# Substitutions in a nanobody against a WapI family immunity protein

The target is a WapI family immunity protein from Gammaproteobacteria.

Target sequence: MLFEVGVSNSEKLKIEIIGYEREATGEYYDDNWLSVKVSLSFGGFQGVFSAAFLTRDFHSFLPQLEQLYKSLKGTIKFETLEQQLEFTLTGDGKGNIELAGEAMDEAGPANLLKFYSSFDQTYLPSSISQLTKLCGKYPERGAL

Starting nanobody, numbered sequentially along the chain: EVQLVESGGGLVQAGGSLRLSCVASGINISGNLMAWYRQPPGNERDWVATIFLGFIPYADSVKGRFTVSRDNAKNTLYLQMNSLEPEDTATYYCWDQAANIWGQGTLVTVSS

This is the structural model for those sequences.
Amino acid sequence: MLFEVGVSNSEKLKIEIIGYEREATGEYYDDNWLSVKVSLSFGGFQGVFSAAFLTRDFHSFLPQLEQLYKSLKGTIKFETLEQQLEFTLTGDGKGNIELAGEAMDEAGPANLLKFYSSFDQTYLPSSISQLTKLCGKYPERGAL
Amino acid sequence: EVQLVESGGGLVQAGGSLRLSCVASGINISGNLMAWYRQPPGNERDWVATIFLGFIPYADSVKGRFTVSRDNAKNTLYLQMNSLEPEDTATYYCWDQAANIWGQGTLVTVSS
Repeated sequence: MLFEVGVSNSEKLKIEIIGYEREATGEYYDDNWLSVKVSLSFGGFQGVFSAAFLTRDFHSFLPQLEQLYKSLKGTIKFETLEQQLEFTLTGDGKGNIELAGEAMDEAGPANLLKFYSSFDQTYLPSSISQLTKLCGKYPERGAL
Repeated sequence: EVQLVESGGGLVQAGGSLRLSCVASGINISGNLMAWYRQPPGNERDWVATIFLGFIPYADSVKGRFTVSRDNAKNTLYLQMNSLEPEDTATYYCWDQAANIWGQGTLVTVSS
């Protein structure tokens, strides 16, 4: 299951969901870790790493992404509990979207990549469709 | 009380059609992310389709045969299932993201 932001294989953030780390046990965090593979290509830099992100990280971003597509204005943020990946999308109200973010290849002390890209609003519907599918396939299990 | 209730399941021959309903009470489903799942006998629950506003992704196994729609006035989610195959035999569940609740399920049996 894939969630992508960007314009091409050489200018793209990809998050591949492998699945839940474990069967539900009734413990919120244990039940909501998704095993992921993150791939980044920006300018002269490329990276691939494994991580664990919460279902909530994706579910909370979807309405933000739809709102940005509707209004084309403002800044929205994807962030993760262990801070291995975070990024913003900023719209100027005219259809220009700026991506800015940073990634660490491990949850502890790690190598840090800062990345930037720009694209237009026509690339957002694909990302929204992918994230909608992802949120449907990987529901949040239980509640805090 | 917040509740989802599925209905419309039954026995149908291969190539047939069924329409499932998921009626919500205690919540307004308009604009919510909702999904259909199915659980084949003896297997895990599988994702079928999701609806969020104008975005309606489907599992590859049902794409082109199944259609999701929503009637906000009736507070009801639908799954139209066409060209049914024996492999579609399952209990079908609806889910609402906002309330994080599931229906009780409705059984669909497709005979050859």

All structures and outcomes described here are computed predictions, and none comes from an experiment.

## 1. W95H

W95H, in CDR3, is computed to be highly unfavorable. The tryptophan lies against target H59 and P139, whereas with histidine the nanobody cannot be placed reliably. The smaller, more polar ring probably cannot cover the same surface, and W95 stays.

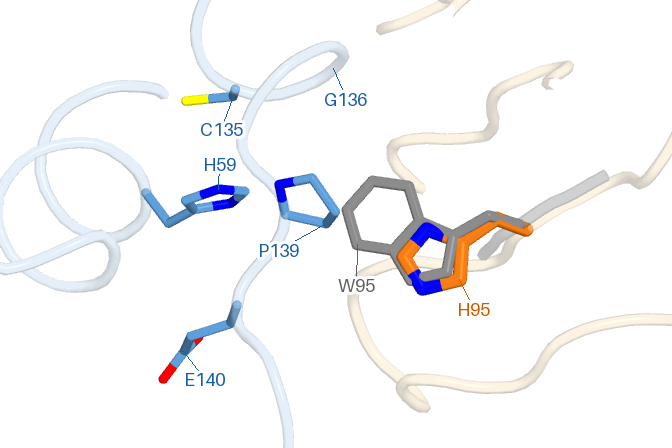
W95H near target H59, P139 and E140, with the old side chain gray, the new one orange and target residues blue. Throughout, dashed lines are the polar contacts of just the one model drawn; the discussion ignores those that don't recur across predictions.

## 2. F52D

With F52D in CDR2, predicted binding is much weaker. The phenylalanine rests on target L62 and E66, while the aspartate candidate has no dependable binding arrangement. Aspartate removes a nonpolar ring and would bring negative charge near E66, both plausible costs.

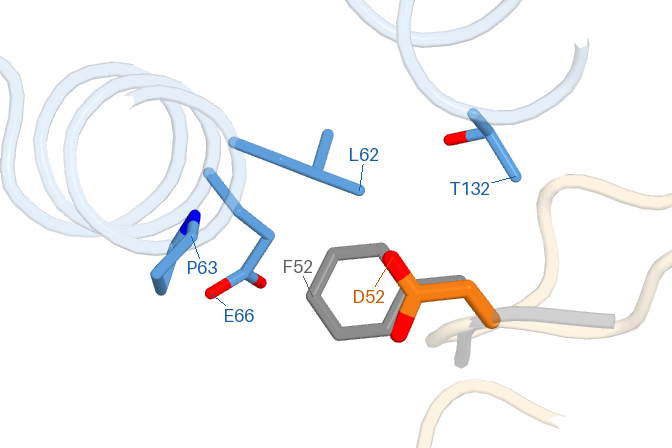
F52D laid onto the earlier design's pose, with target L62, P63, E66 and T132.

## 3. A35H

The CDR1 substitution A35H underperforms badly in silico. Alanine only grazes target G136, and histidine leaves the placement of the nanobody uncertain. There may be too little room for a ring so close to the target's helix.

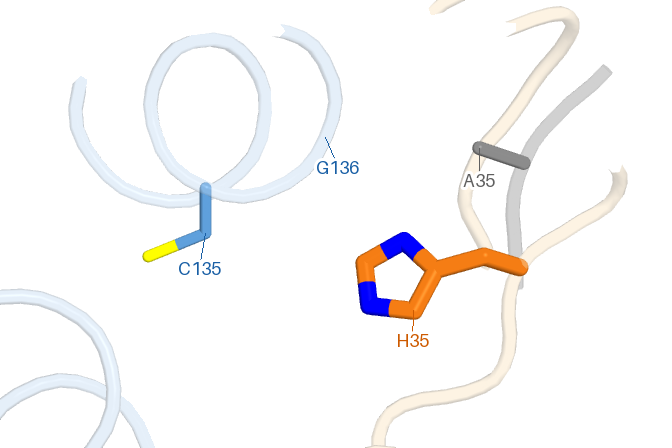
A35H beside target C135 and G136.

## 4. F52R

F52R, in CDR2, is expected to reduce affinity sharply. Arginine could in principle pair with target E66, yet no convincing complex emerges to replace the ring's contacts with L62 and E66. Since both charges fare poorly, the site appears to favor nonpolar packing. The starting nanobody remains the best design so far.

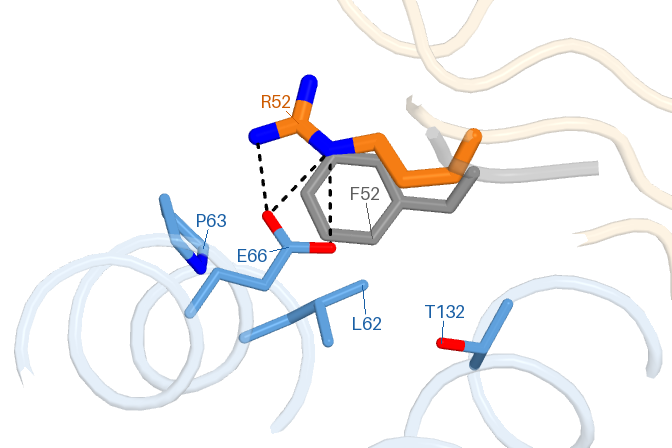
F52R with target L62, P63, E66 and T132.

## 5. L53N

L53N, in CDR2, is expected to help and is carried forward. Leucine sits against target E66, which asparagine only brushes. A polar amide may be more comfortable beside a charged residue, but no new interaction accounts for the gain.

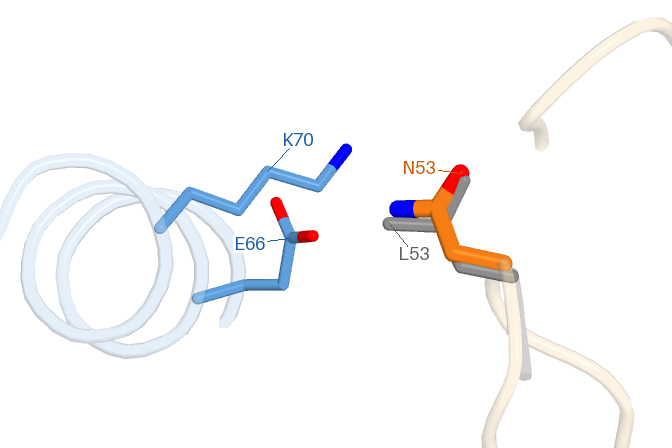
L53N near target E66 and K70.

## 6. L33W

L33W, in CDR1, leaves predicted binding about the same. Leucine skims target L62, T132, C135 and G136, while tryptophan presses against H59, L62, P63 and C135. Binder D60 also gains a salt bridge to target K133.

However, binder T50, F55 and W95 lose their packing against target G136, T132 and P139, respectively. The gains and losses may cancel, and L33 is retained.

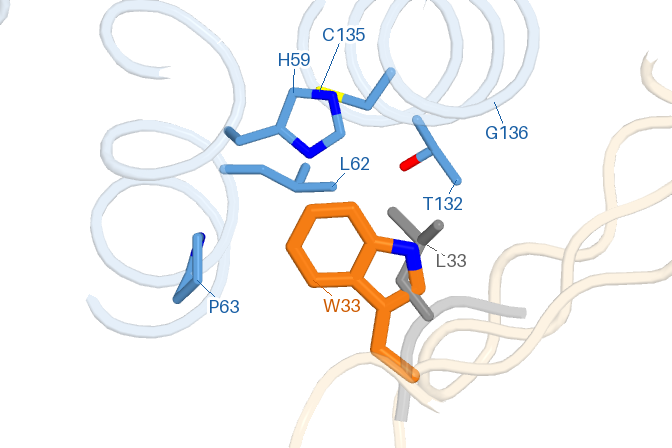
L33W among target H59, L62, P63, T132, C135 and G136.

## 7. P57G

The CDR2 candidate P57G outperforms the best design so far in silico and replaces it. Proline contacts target T132 and K133, whereas glycine makes no lasting contact. Elsewhere, binder L33 settles against target C135, binder E44 approaches the like-charged target E23, and binder N100 loses its hydrogen bond to the backbone of target E140.

These contacts do not readily explain the improvement. One possibility is that removing proline's backbone constraint lets the loop sit more comfortably.

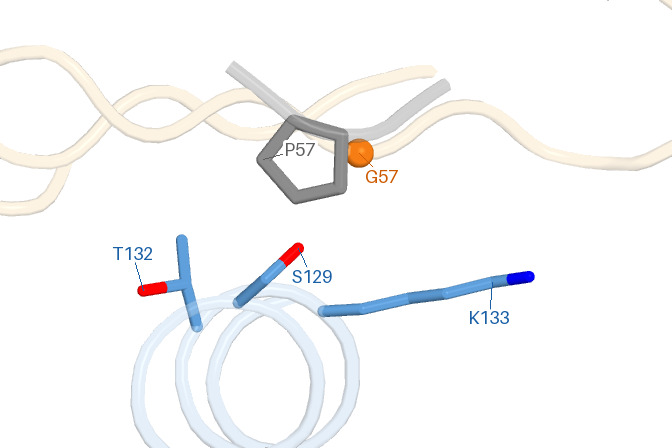
P57G near target S129, T132 and K133.

## 8. N53F

N53F, in CDR2, is expected to enhance affinity and is kept alongside P57G. Where asparagine hardly reaches target E66, phenylalanine lies against it. Binder W95 also gains packing with target H59, while binder L33 loses it with target C135.

The flat ring may suit the nonpolar stem of the glutamate. Contact alone is unlikely to be the reason, because leucine also meets E66 and underperforms asparagine in the earlier background.

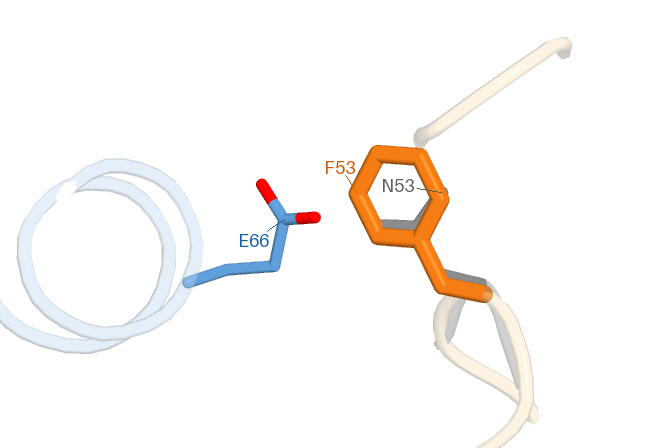
N53F beside target E66.

## 9. T50I

Predicted binding is far weaker with T50I in CDR2. Threonine fits against target T132 and G136, but isoleucine keeps only T132. The nanobody shifts, and its W95 loses packing with target H59. Exchanging a hydroxyl for a larger nonpolar group may crowd this spot and displace the rest of the interface.

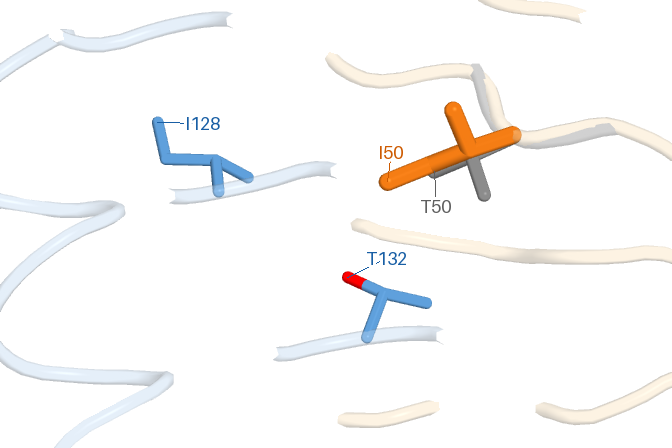
T50I with target I128 and T132, the old binder laid onto the new pose.

## 10. A98R

A98R, in CDR3, is computed to be roughly neutral and is not adopted. Neither alanine nor arginine engages the target consistently, so the added charge presumably finds no partner.

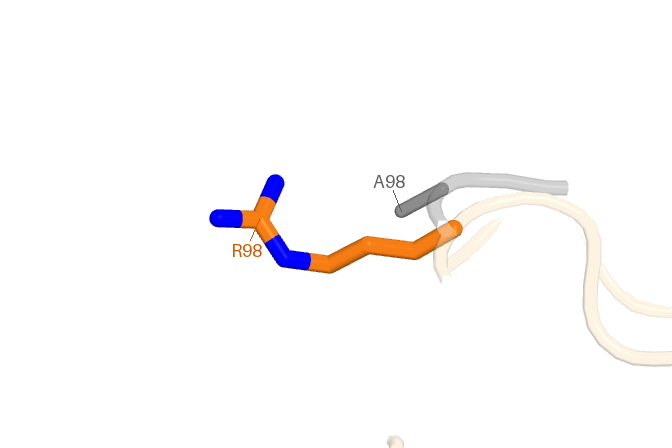
A98R, with no target residue close enough to be drawn.

## 11. F52W

F52W, in CDR2, is expected to hurt considerably. Tryptophan keeps the contacts with target L62 and E66 and adds P63 and I128. Binder Y37 and N100 also gain hydrogen bonds to the target backbone at K137 and E140, respectively.

The contacts do not explain this loss, although the larger ring might fit only with strain. A more extensive interface need not be a more favorable one.

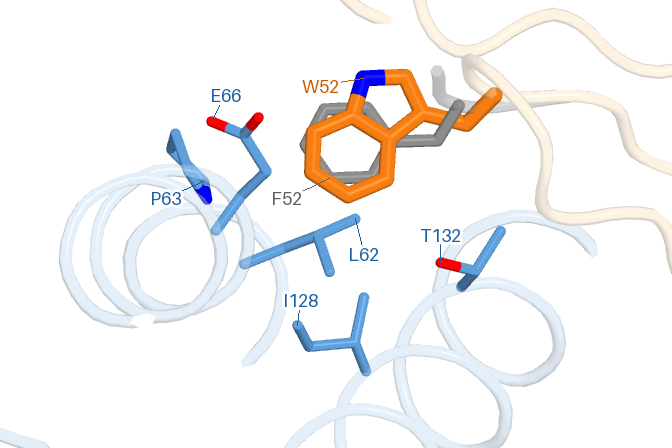
F52W among target L62, P63, E66, I128 and T132.

## 12. G54E

G54E, in CDR2, is computed to be favorable and joins F53 and G57 in the best design so far. Glycine has no persistent target contact, and glutamate just reaches the edge of target Y69. So light a touch leaves the cause unclear, though the side chain may influence the shape or solvation of the loop.

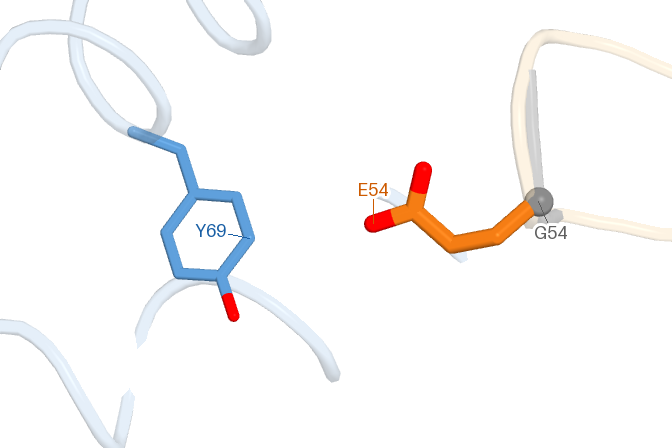
G54E near target Y69.

## 13. F52L

The CDR2 candidate F52L underperforms by a wide margin in silico. Leucine still meets target L62 and E66, but binder Y37 loses its packing against target G136, and binder Q97 loses a hydrogen bond to target H59. Taken with the aspartate, arginine and tryptophan candidates, this suggests that the site needs phenylalanine's size and shape as well as its nonpolar character.

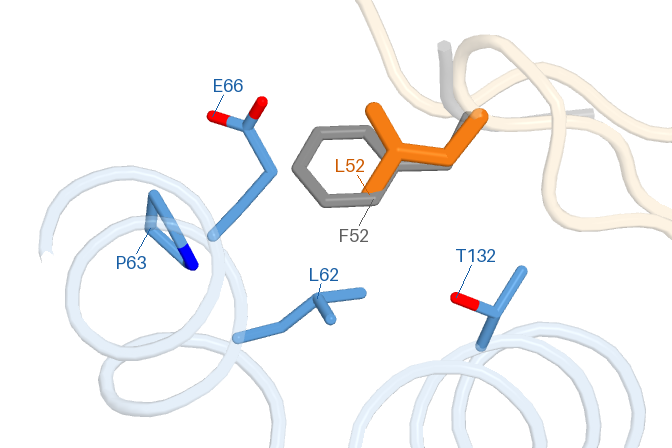
F52L with target L62, P63, E66 and T132.

## 14. F55L

F55L, in CDR2, is expected to reduce affinity greatly. The phenylalanine spans target Y69, P125, I128, S129 and T132, and with leucine no trustworthy placement is found. A shorter, branched side chain probably cannot fill this broad, partly nonpolar patch where the helices meet.

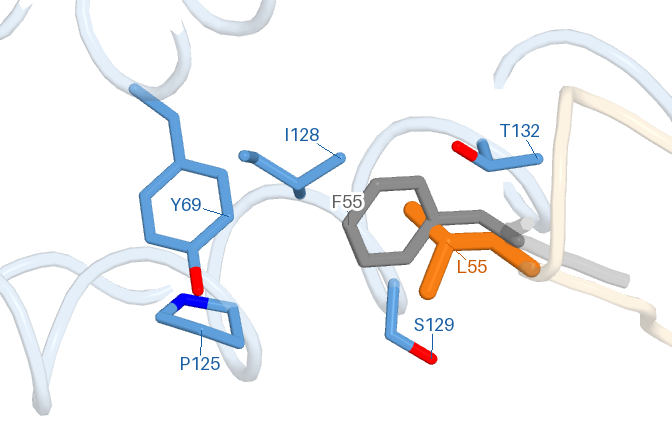
F55L among target Y69, P125, I128, S129 and T132.

## 15. T50G

With T50G in CDR2, predicted binding is weaker, so threonine stays. Its contacts with target T132 and G136 disappear with glycine. Binder L33 trades target T132 for C135, and binder Y37 loses its packing against target P139. Glycine may leave a gap where isoleucine is too bulky.

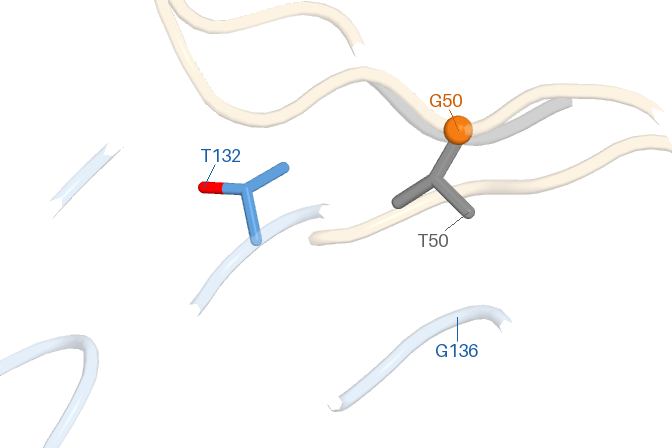
T50G near target T132 and G136.

## What the predictions favor

The best design overall carries L53F/G54E/P57G and far outperforms the starting nanobody in silico, with a confidently predicted interface.

Final sequence: EVQLVESGGGLVQAGGSLRLSCVASGINISGNLMAWYRQPPGNERDWVATIFFEFIGYADSVKGRFTVSRDNAKNTLYLQMNSLEPEDTATYYCWDQAANIWGQGTLVTVSS

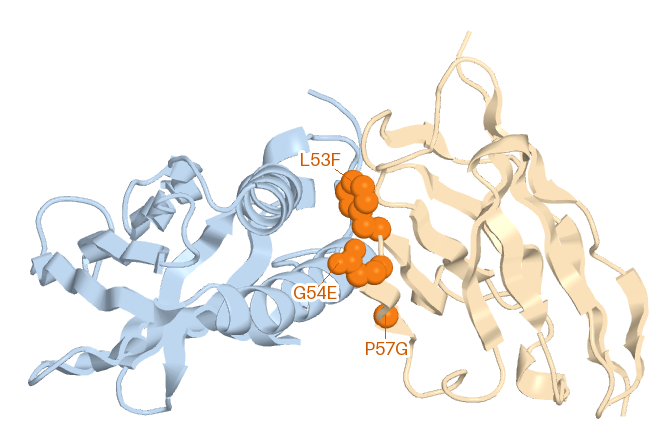
The final complex, with the target pale blue, the binder pale orange and the side chains that differ from the start as orange spheres.

The predictions favor aromatic side chains of particular sizes on this largely helical surface. Binder F52 lies against target L62 and E66, binder F55 covers the patch around target I128, and binder W95 spans target H59 and P139. Every replacement tried at these positions is strongly unfavorable. Near target G136, modest size is preferred: threonine at binder position 50, and alanine over histidine at 35.

Around this core, binder Y37, Q97 and N100 hydrogen-bond to the target backbone at G136, H59 and G142, respectively. The nanobody's framework tryptophans W47 and W102 add packing. None of these residues is substituted, so their importance is inferred from contacts alone.

The predicted gains come from CDR2 positions near the key rings: phenylalanine at 53, glutamate at 54 and glycine at 57. The predictions argue against charging or resizing F52, shrinking F55 or W95, adding bulk at 35 or 50, and removing the side chain at 50. They favor preserving the fit of the core while varying its edges.